# A nanobody against a charged and oily helical surface

How can a binder bury oily side chains when charged ones lie among them? That is the problem posed by this site on the host cell division inhibitor Icd-like protein from Pantoea. Its helical surface mixes glutamate and arginine with nonpolar residues, next to strands bearing valine, histidine and isoleucine. Covering the nonpolar parts is favorable, but a charge cut off from water usually needs a polar partner.

Target sequence, possibly a single domain: MKIQYIATSTEGTLHIKSCVLRAFIHERVVRAALMAAPDARVTHTGTFVIHTRISGDPAQILAATRAARREEEE

Starting nanobody: QVQLQESGGGLVQAGGSLRLSCAASGQHFDRYDIGWFRQAPGKEREFVALITAFFGETYYADSVQGRFTISRDNAETTVYLQMNSLKPEDTAVYYCAATKRYARYSEEDYDYWGQGTQVTVSS

Predicted structure:
């Protein structure tokens, strides 16, 4: 699983990428991130590599990134 | 932020089938796990099935595994419970519920609830 945080002054984006065989872990991590960023926009793309993009307020997306990384470590 | 309404309950003979619907209104339906719970008279509410928000993974109570199928249609904001091979012990009020938490089996983890629909299976 790859977790990347990218931000501008007005918008943050969290990228989460996983092999499709890890779909359970991927959704668990994404759901933890969205709990920290309730106003974020989310999109999912890809078939064999799942790419989730979570975007919105930079402070919320930073908190979402920390939550995602914590959840991945469990 | 989401309101839920169940439909499709009724009276059916043992071995029969029913399809329950859980229609949602409000915001961000696609971010909720949807679960079905049931409560028979004099019993505590028990978990039946759930479907996850993003990838539609399904989980079932042992008592319904192989007989019930949960599915979701995000375009119609609706979750379905197809109940096949019904038994008298399936008689209960069926509730749908929504949570932002991942893959939870306990009713206390669900924040929004429908009003319930009665399913009665006669022998």
């Amino acid at each position: 699983m790859k977790i990347q945080y990218i931000a501008t002054s007005t918008e943050g984006t969290l990228h989460i990428k996983s092999c499709v065989l890890r779909a359970f872990i991927h959704e668990r991590v994404v759901r933890a991130a969205l709990m920290a960023a309730p106003d974020a926009r989310v999109t999912h793309t890809g078939t064999f590599v799942i790419h989730t993009r979570i975007s919105g307020d930079p402070a919320q997306i930073l908190a979402a990134t920390r939550a995602a990384r914590r959840e991945e470590e469990e | 932020q989401v309101q839920l309404q169940e439909s499709g309950g009724g009276l059916v003979q043992a071995g029969g089938s029913l399809r329950l619907s859980c229609a949602a209104s409000g915001q961000h339906f696609d971010r909720y796990d949807i679960g079905w719970f049931r409560q028979a008279p004099g019993k505590e509410r028990e978990f039946v099935a759930l479907i996850t928000a993003f990838f539609g993974e399904t989980y079932y109570a042992d008592s319904v595994q192989g007989r019930f199928t949960i599915s979701r249609d995000n375009a119609e904001t609706t979750v379905y419970l197809q109940m096949n091979s019904l038994k008298p012990e399936d008689t209960a009020v069926y509730y749908c519920a929504a949570t932002k938490r991942y893959a939870r089996y306990s009713e206390e983890d669900y924040d929004y609830w429908g009003q319930g629909t009665q399913v009665t299976v006669s022998s």

All structures and outcomes here come from a structural model and are plausible predictions that no experiment has checked. Numbering runs sequentially along each chain and follows no antibody scheme.

Each step changes the binder and compares the result with the baseline, the best design so far. Both chains begin with an Arg31, so watch which is meant.

## The CDR2 and CDR3 loops

What does p.Phe54Asp/p.Phe55Asp/p.Lys100Arg do to the starting design?

It is predicted to impair binding severely. In CDR2, Phe54 rests against target Glu27, Val30, Arg31, Leu34, Val42 and His44, and Phe55 against target His26, Glu27, His44 and Ile50. The variant has no reliable placement. Aspartates probably forfeit that packing and repel target Glu27, though the CDR3 change may contribute.

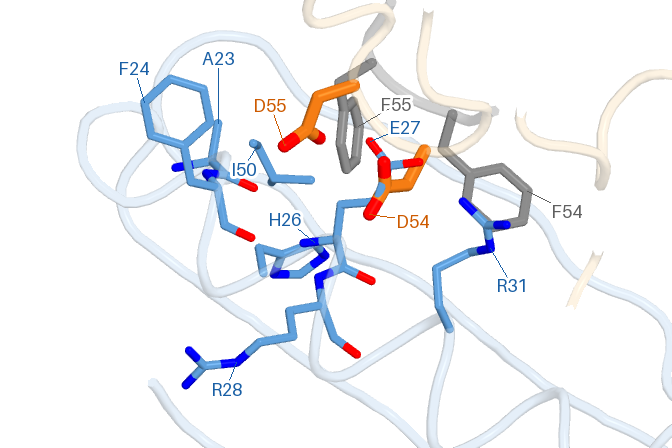
Binder p.Phe54Asp/p.Phe55Asp, overlaid on the baseline pose near target His26, Glu27 and Ile50, with old side chains gray, new ones orange and target residues blue. Each close-up shows one of several predicted models, with close polar atoms joined by dashes; the description keeps to bonds found in a majority of the models.

How does p.Lys100Leu/p.Arg101Tyr fare in CDR3?

Binding is predicted to be greatly impaired. Both original residues hydrogen-bond to target Arg31 through their backbones, and the model cannot place the variant with confidence. Since the replacements have the same backbone atoms, those bonds do not explain the loss. Altered loop shape or charge might.

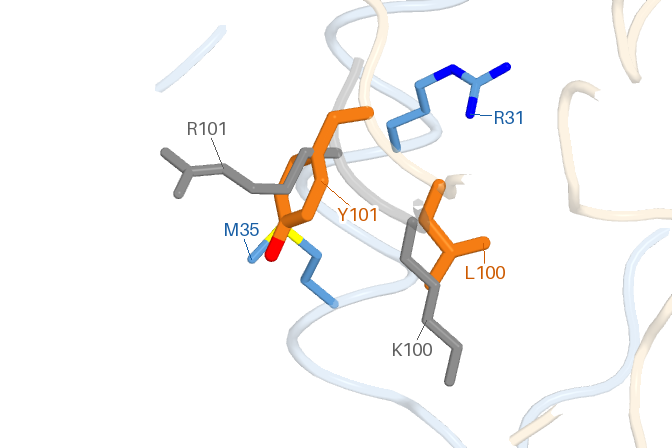
Binder p.Lys100Leu/p.Arg101Tyr beside target Arg31 and Met35.

What follows from p.Gly56Arg/p.Tyr59Met/p.Thr99Val?

The model predicts sharply impaired binding. In CDR2, Gly56 grazes target Glu27 and Tyr59 grazes target Phe24, while the backbone of Thr99 in CDR3 bonds to target Arg31. No dependable complex emerges. Glycine can adopt turns that arginine finds costly, which is one possible cause.

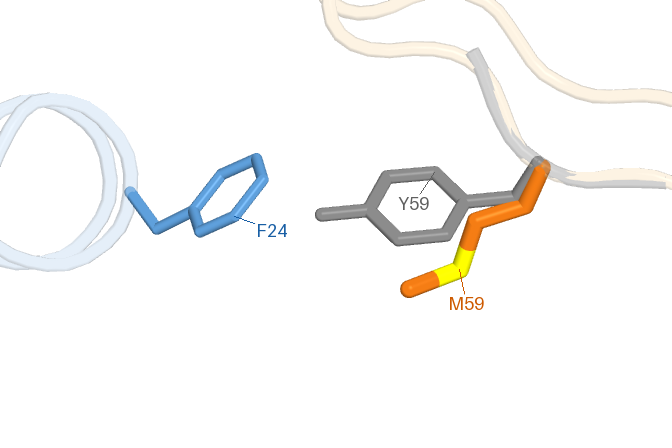
Binder p.Tyr59Met, overlaid on the baseline pose near target Phe24.

## Around target Glu27 and Arg31

What is the effect of p.Arg31Val/p.Lys100Gln?

This pair is predicted to impair binding heavily. Binder Arg31, in CDR1, hydrogen-bonds to the backbone at target Pro38 and Ala40. Its own backbone, like that of Lys100, bonds to target Arg31. The variant's position is uncertain. Valine cannot make arginine's side-chain bonds, but either change could be responsible.

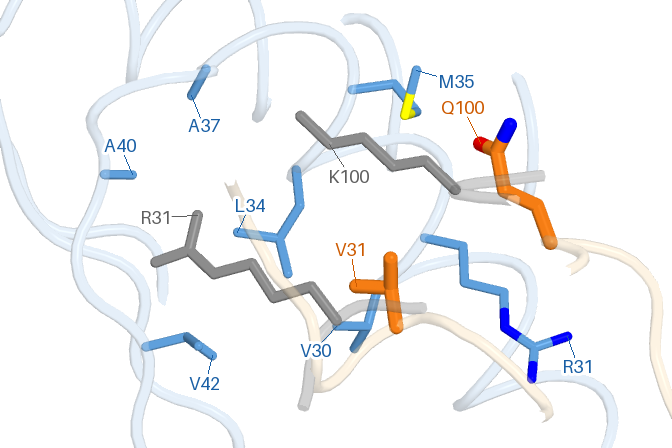
Binder p.Arg31Val/p.Lys100Gln near target Arg31, Leu34, Met35 and Ala40.

How does CDR2 respond to p.Thr52Tyr/p.Phe54Asn/p.Tyr59Val?

A large impairment of binding is predicted. Thr52 originally hydrogen-bonds to target Glu27, and the variant finds no clear seat. Tyrosine's hydroxyl probably reaches too far to repeat that bond, while asparagine and valine offer less nonpolar surface than the rings they replace.

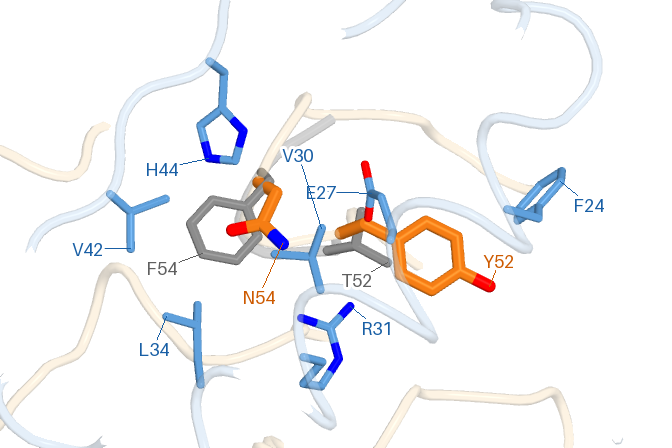
Binder p.Thr52Tyr/p.Phe54Asn among target Glu27, Val30, Leu34 and Val42.

What happens with p.Asp33Glu/p.Thr99Ile?

Predicted binding is severely impaired. Asp33, in CDR1, forms a salt bridge with target Arg31 while lying close to the like charge of target Glu27. The new complex is unresolved. A longer acid may upset this balance, or isoleucine may disturb the backbone bond from position 99 to target Arg31.

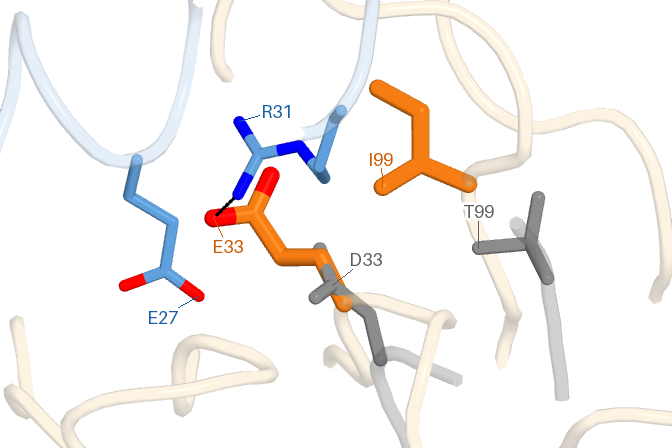
Binder p.Asp33Glu/p.Thr99Ile beside target Glu27 and Arg31.

Where does p.Tyr32Trp/p.Arg101Glu lead?

It is predicted to impair binding, though less drastically than the earlier steps. Tyr32 in CDR1 only brushes target Arg31, and Arg101 bonds to it through the backbone. The variant cannot be placed reliably. Glutamate might seem a natural partner for the target's arginine, but opposite charges pair well only when geometry allows, and the bulkier tryptophan may also interfere.

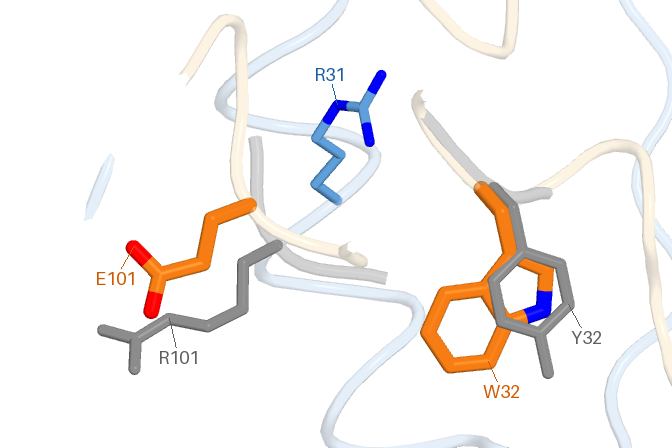
Binder p.Tyr32Trp/p.Arg101Glu around target Arg31.

What comes of p.Ala53Thr/p.Phe55Tyr/p.Arg101Tyr?

The three together are predicted to impair binding greatly. The backbones of Ala53 and Phe55 both bond to target Glu27, and the variant lacks a trustworthy pose. A branched threonine might crowd this CDR2 turn, or a hydroxyl at 55 might fit poorly near target Ile50. The part played by Tyr101 cannot be separated out.

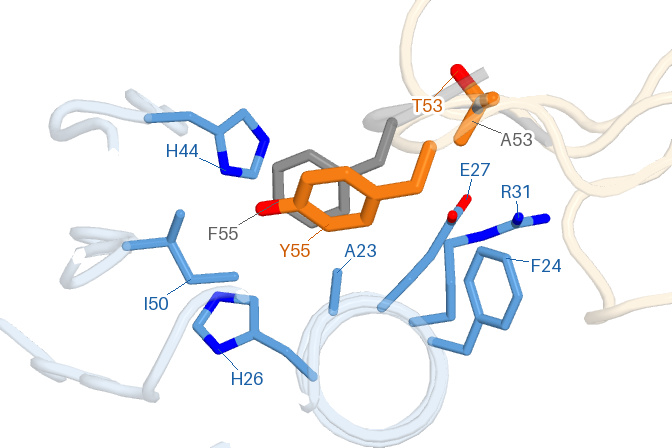
Binder p.Ala53Thr/p.Phe55Tyr near target His26, Glu27, His44 and Ile50.

## The edge at target Phe24

What does p.Glu57Lys/p.Tyr59Gly/p.Thr99Ile do?

Binding is predicted to be strongly impaired. Glu57, in CDR2, lies against target Phe24 and near target Glu27, another acid. Lysine would remove that repulsion, yet no convincing complex forms in the model. Losing the ring at 59 or altering Thr99 may outweigh any benefit, or lysine may itself suit the spot poorly.

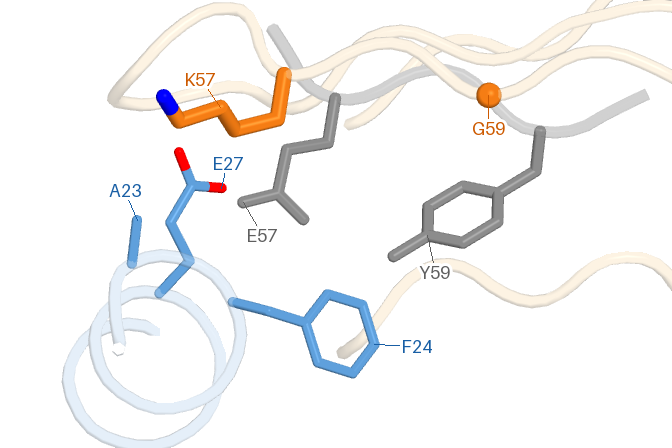
Binder p.Glu57Lys/p.Tyr59Gly near target Ala23, Phe24 and Glu27.

What does p.Glu57Phe/p.Tyr59Phe/p.Arg101Tyr do?

It is predicted to improve binding greatly, and all three changes enter the baseline. Phe57 sheds the repulsion with target Glu27 and covers target Ala23 as well as Phe24. Phe59 settles against target Phe24, which tyrosine only grazed. Tyr101 keeps the backbone bond to target Arg31 and adds packing on target Met35.

Matching nonpolar surfaces probably explains the gain. Tyr101 also appears in two earlier variants that fared badly, so it cannot guarantee improvement.

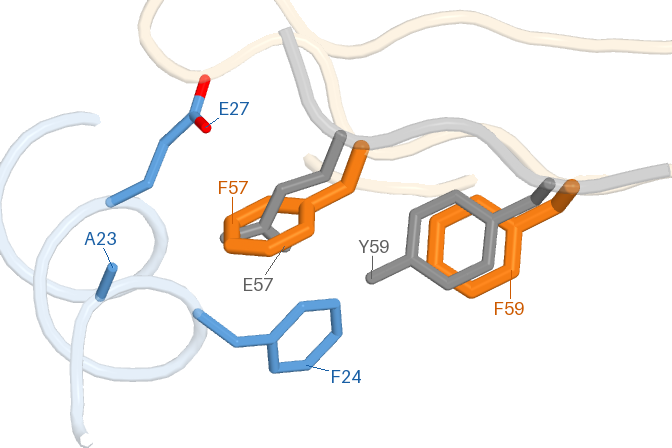
Binder p.Glu57Phe/p.Tyr59Phe near target Ala23, Phe24 and Glu27.

## The middle of the site

How does this baseline respond to p.Phe54His/p.Lys100Tyr?

The prediction is a major impairment of binding. Phe54's packing and Lys100's backbone bond give way to an uncertain arrangement. Histidine keeps a ring, but a smaller, more polar one that probably suits target Val30, Leu34 and Val42 less well. Tyr100 may add to the cost.

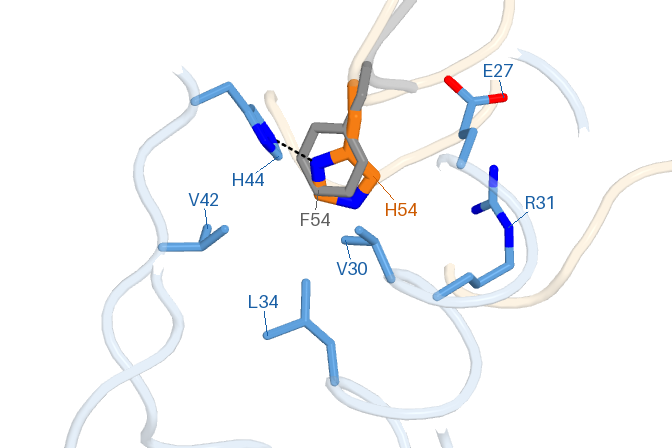
Binder p.Phe54His among target Val30, Leu34, Val42 and His44.

What results from p.Arg31Glu/p.Tyr101Gln/p.Tyr102Asp?

These changes are predicted to impair binding severely. In the baseline, Tyr102 of CDR3 lies across target Phe24, Glu27, Arg28 and Arg31 and bonds to the backbone of that Phe24. The variant has no credible pose. Removing both CDR3 rings probably sacrifices much packing, and glutamate cannot donate binder Arg31's hydrogen bond to the backbone of target Ala40.

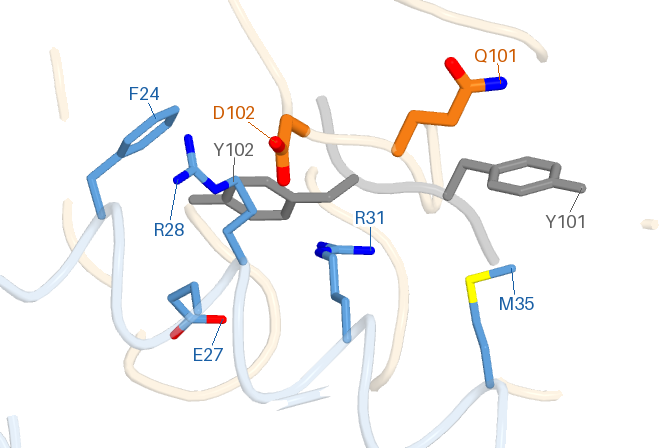
Binder p.Tyr101Gln/p.Tyr102Asp near target Phe24, Glu27, Arg28, Arg31 and Met35.

How does p.Asp33Glu/p.Phe54Lys/p.Phe55Val compare?

Binding is predicted to be far more impaired than a simple trade of contacts would allow for, with no reliable complex remaining. Lysine would bring a charge into the largely nonpolar surroundings of Phe54, and valine would have less reach than Phe55 toward target His26 and Ile50. Glu33 may also shift the salt bridge with target Arg31.

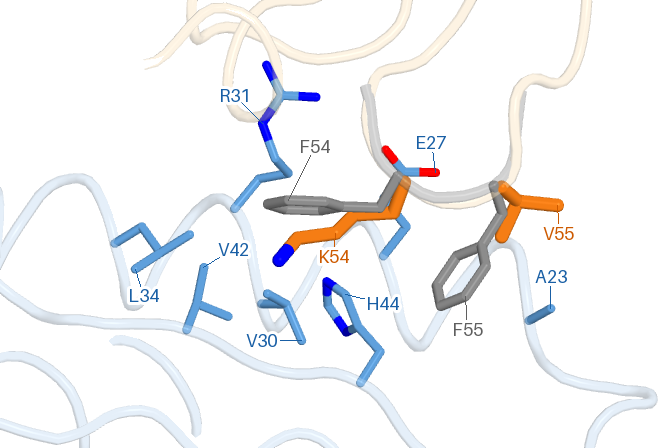
Binder p.Phe54Lys/p.Phe55Val, overlaid on the baseline pose near target Glu27, Val30, Leu34 and Val42.

## The rim of the interface

What is the effect of p.His28Asn/p.Tyr105Arg, in CDR1 and CDR3?

The pair is predicted to improve binding and is carried into the baseline. Neither binder position touches the target consistently, before or after, so contacts do not explain the gain. An indirect effect on loop shape or overall charge is possible.

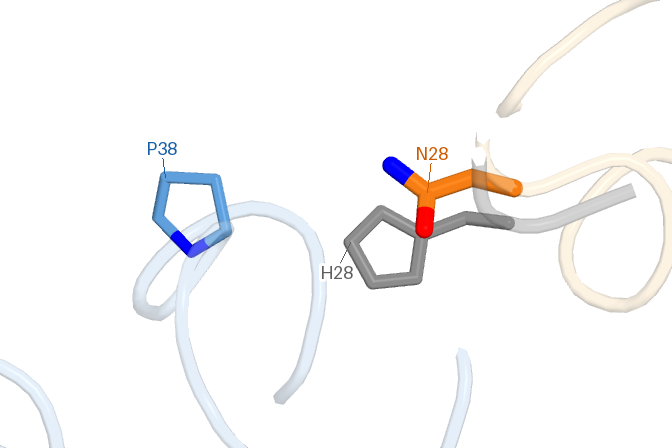
Binder p.His28Asn with target Pro38.

What follows from p.Gly56Ser/p.Phe57Ser/p.Tyr101Arg?

The model predicts impaired binding. Ser56 skims target Glu27 just as glycine does, but Ser57 loses the ring's hold on target Ala23 and Phe24. Arg101 keeps the backbone bond to target Arg31 and gives up packing on target Met35. Reduced nonpolar contact is a likely cause, although this step cannot apportion it.

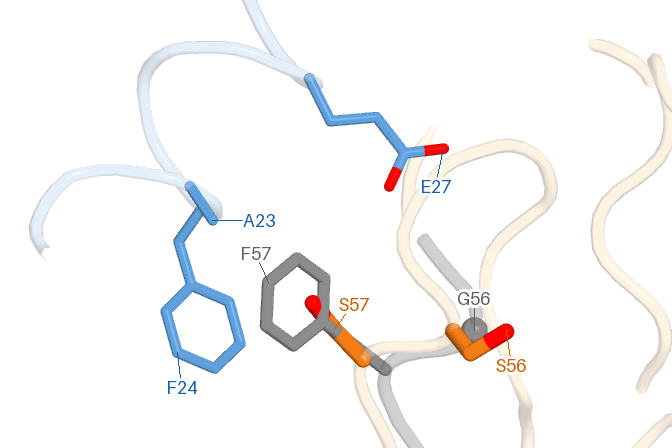
Binder p.Gly56Ser/p.Phe57Ser near target Ala23, Phe24 and Glu27.

## The three loops along the helix

What happens with p.Phe54Leu/p.Lys100Arg?

It is predicted to impair binding. Leu54 retains the backbone bond to target Glu27 and still meets target Glu27, Val30 and His44, but loses its packing against target Arg31, Leu34 and Val42. Arg100 preserves the backbone bond to target Arg31. Because the lost contacts belong to position 54, the likely lesson is that size and shape matter there as well as oiliness.

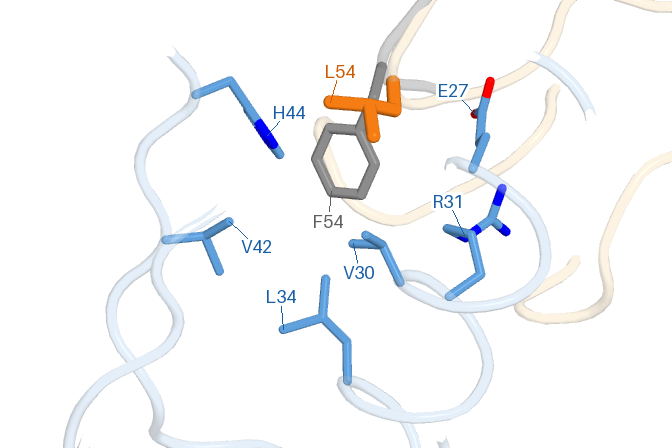
Binder p.Phe54Leu among target Glu27, Val30, Arg31, Leu34, Val42 and His44.

Where does p.Arg31Leu/p.Tyr101Arg/p.Tyr102Phe lead?

Binding is predicted to improve, and the baseline takes up all three changes. Leu31 gives up the bond to target Ala40 and only brushes target Arg31 and Val42. Arg101 keeps its backbone bond but leaves target Met35. Phe102 loses the hydrogen bond to target Phe24 while retaining tyrosine's packing.

These mostly lost contacts do not account for the gain, though burying fewer polar groups at 31 and 102 may help. The return of Arg101 also suggests that position 57 matters more to the earlier serine variant's decline.

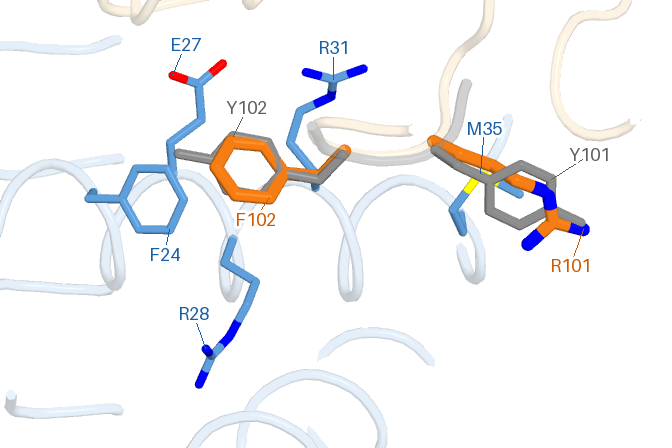
Binder p.Tyr101Arg/p.Tyr102Phe near target Phe24, Glu27, Arg28, Arg31 and Met35.

How does CDR1 respond to p.Leu31Lys/p.Tyr32His/p.Asp33Leu?

A steep impairment of binding is predicted. Leu31 and Tyr32 touch the target only lightly, whereas Asp33 supplies the salt bridge to target Arg31. The variant cannot be positioned confidently. Leucine cannot form that bridge, and losing it plausibly outweighs any relief from repulsion with target Glu27.

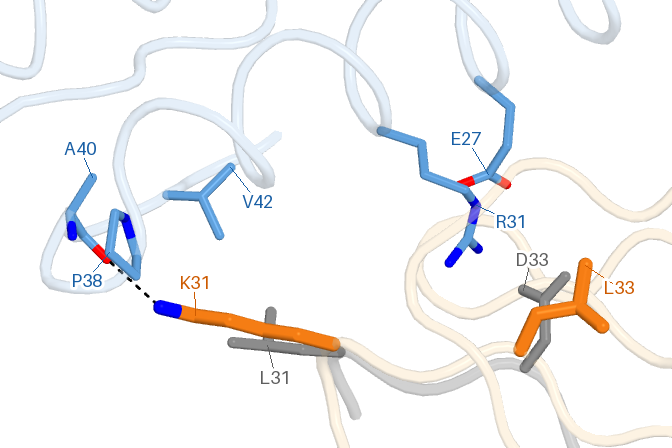
Binder p.Leu31Lys/p.Asp33Leu near target Glu27, Arg31, Ala40 and Val42.

What comes of p.Leu31Ile/p.Ala53Tyr/p.Phe57Val?

This combination is predicted to impair binding greatly and yields no dependable pose. The swap at 31 is chemically mild. More likely, tyrosine crowds the turn where Ala53's backbone bonds to target Glu27, or valine covers target Ala23 and Phe24 less fully than Phe57 does.

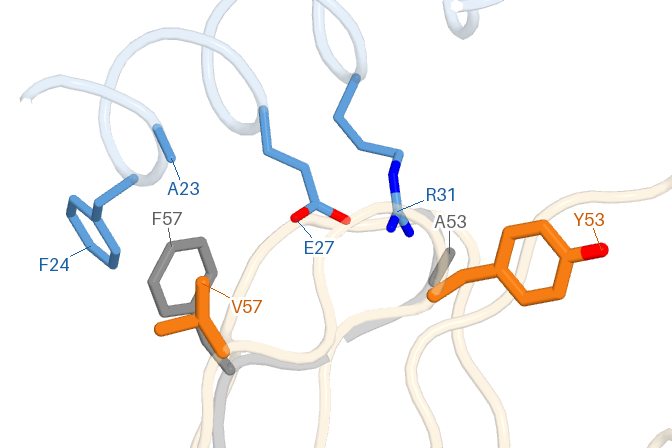
Binder p.Ala53Tyr/p.Phe57Val near target Ala23, Phe24, Glu27 and Arg31.

## What the target wants

The best design overall carries p.His28Asn/p.Arg31Leu/p.Glu57Phe/p.Tyr59Phe/p.Tyr102Phe/p.Tyr105Arg, with position 101 back at its original arginine. It is predicted to bind far better than the starting nanobody, and its interface is modelled with confidence.

Final nanobody: QVQLQESGGGLVQAGGSLRLSCAASGQNFDLYDIGWFRQAPGKEREFVALITAFFGFTFYADSVQGRFTISRDNAETTVYLQMNSLKPEDTAVYYCAATKRFARRSEEDYDYWGQGTQVTVSS

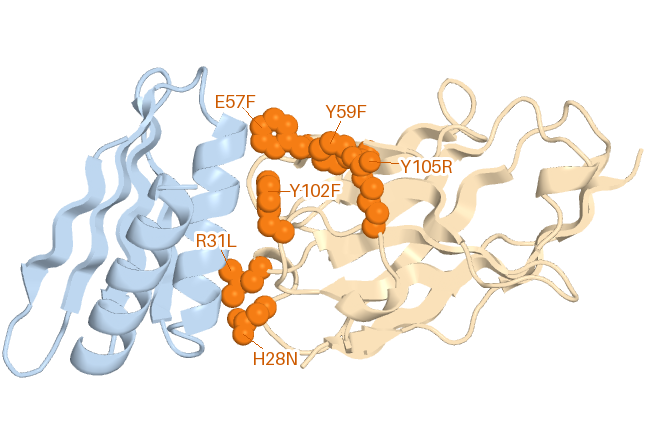
The whole final complex, with the target pale blue, the binder pale orange and side chains that differ from the start as orange spheres.

Every step combines changes, so preferences at single positions remain inferences. The predictions favor aromatic rings over the nonpolar surface: binder Phe54 against target Val30, Leu34, Val42 and His44, and Phe55 against target His26 and Ile50. Binder Phe57 and Phe59 cover the target's Phe24 edge, while phenylalanine or tyrosine at 102 spans target Phe24, Glu27, Arg28 and Arg31.

They also favor precise partners for the central charges. Target Glu27 takes hydrogen bonds from binder Thr52 and the backbone at 53 to 55. Target Arg31 pairs with the short acid Asp33 and the backbone at binder positions 100 and 101. Lysine is the safest choice at 100, while 101 accepts arginine or tyrosine and 31 accepts arginine or leucine.

The predictions argue against smaller or polar replacements for the CDR2 rings, added bulk at 52 and 53, an acid at 57 beside target Glu27, and any change that removes or lengthens the acid at 33.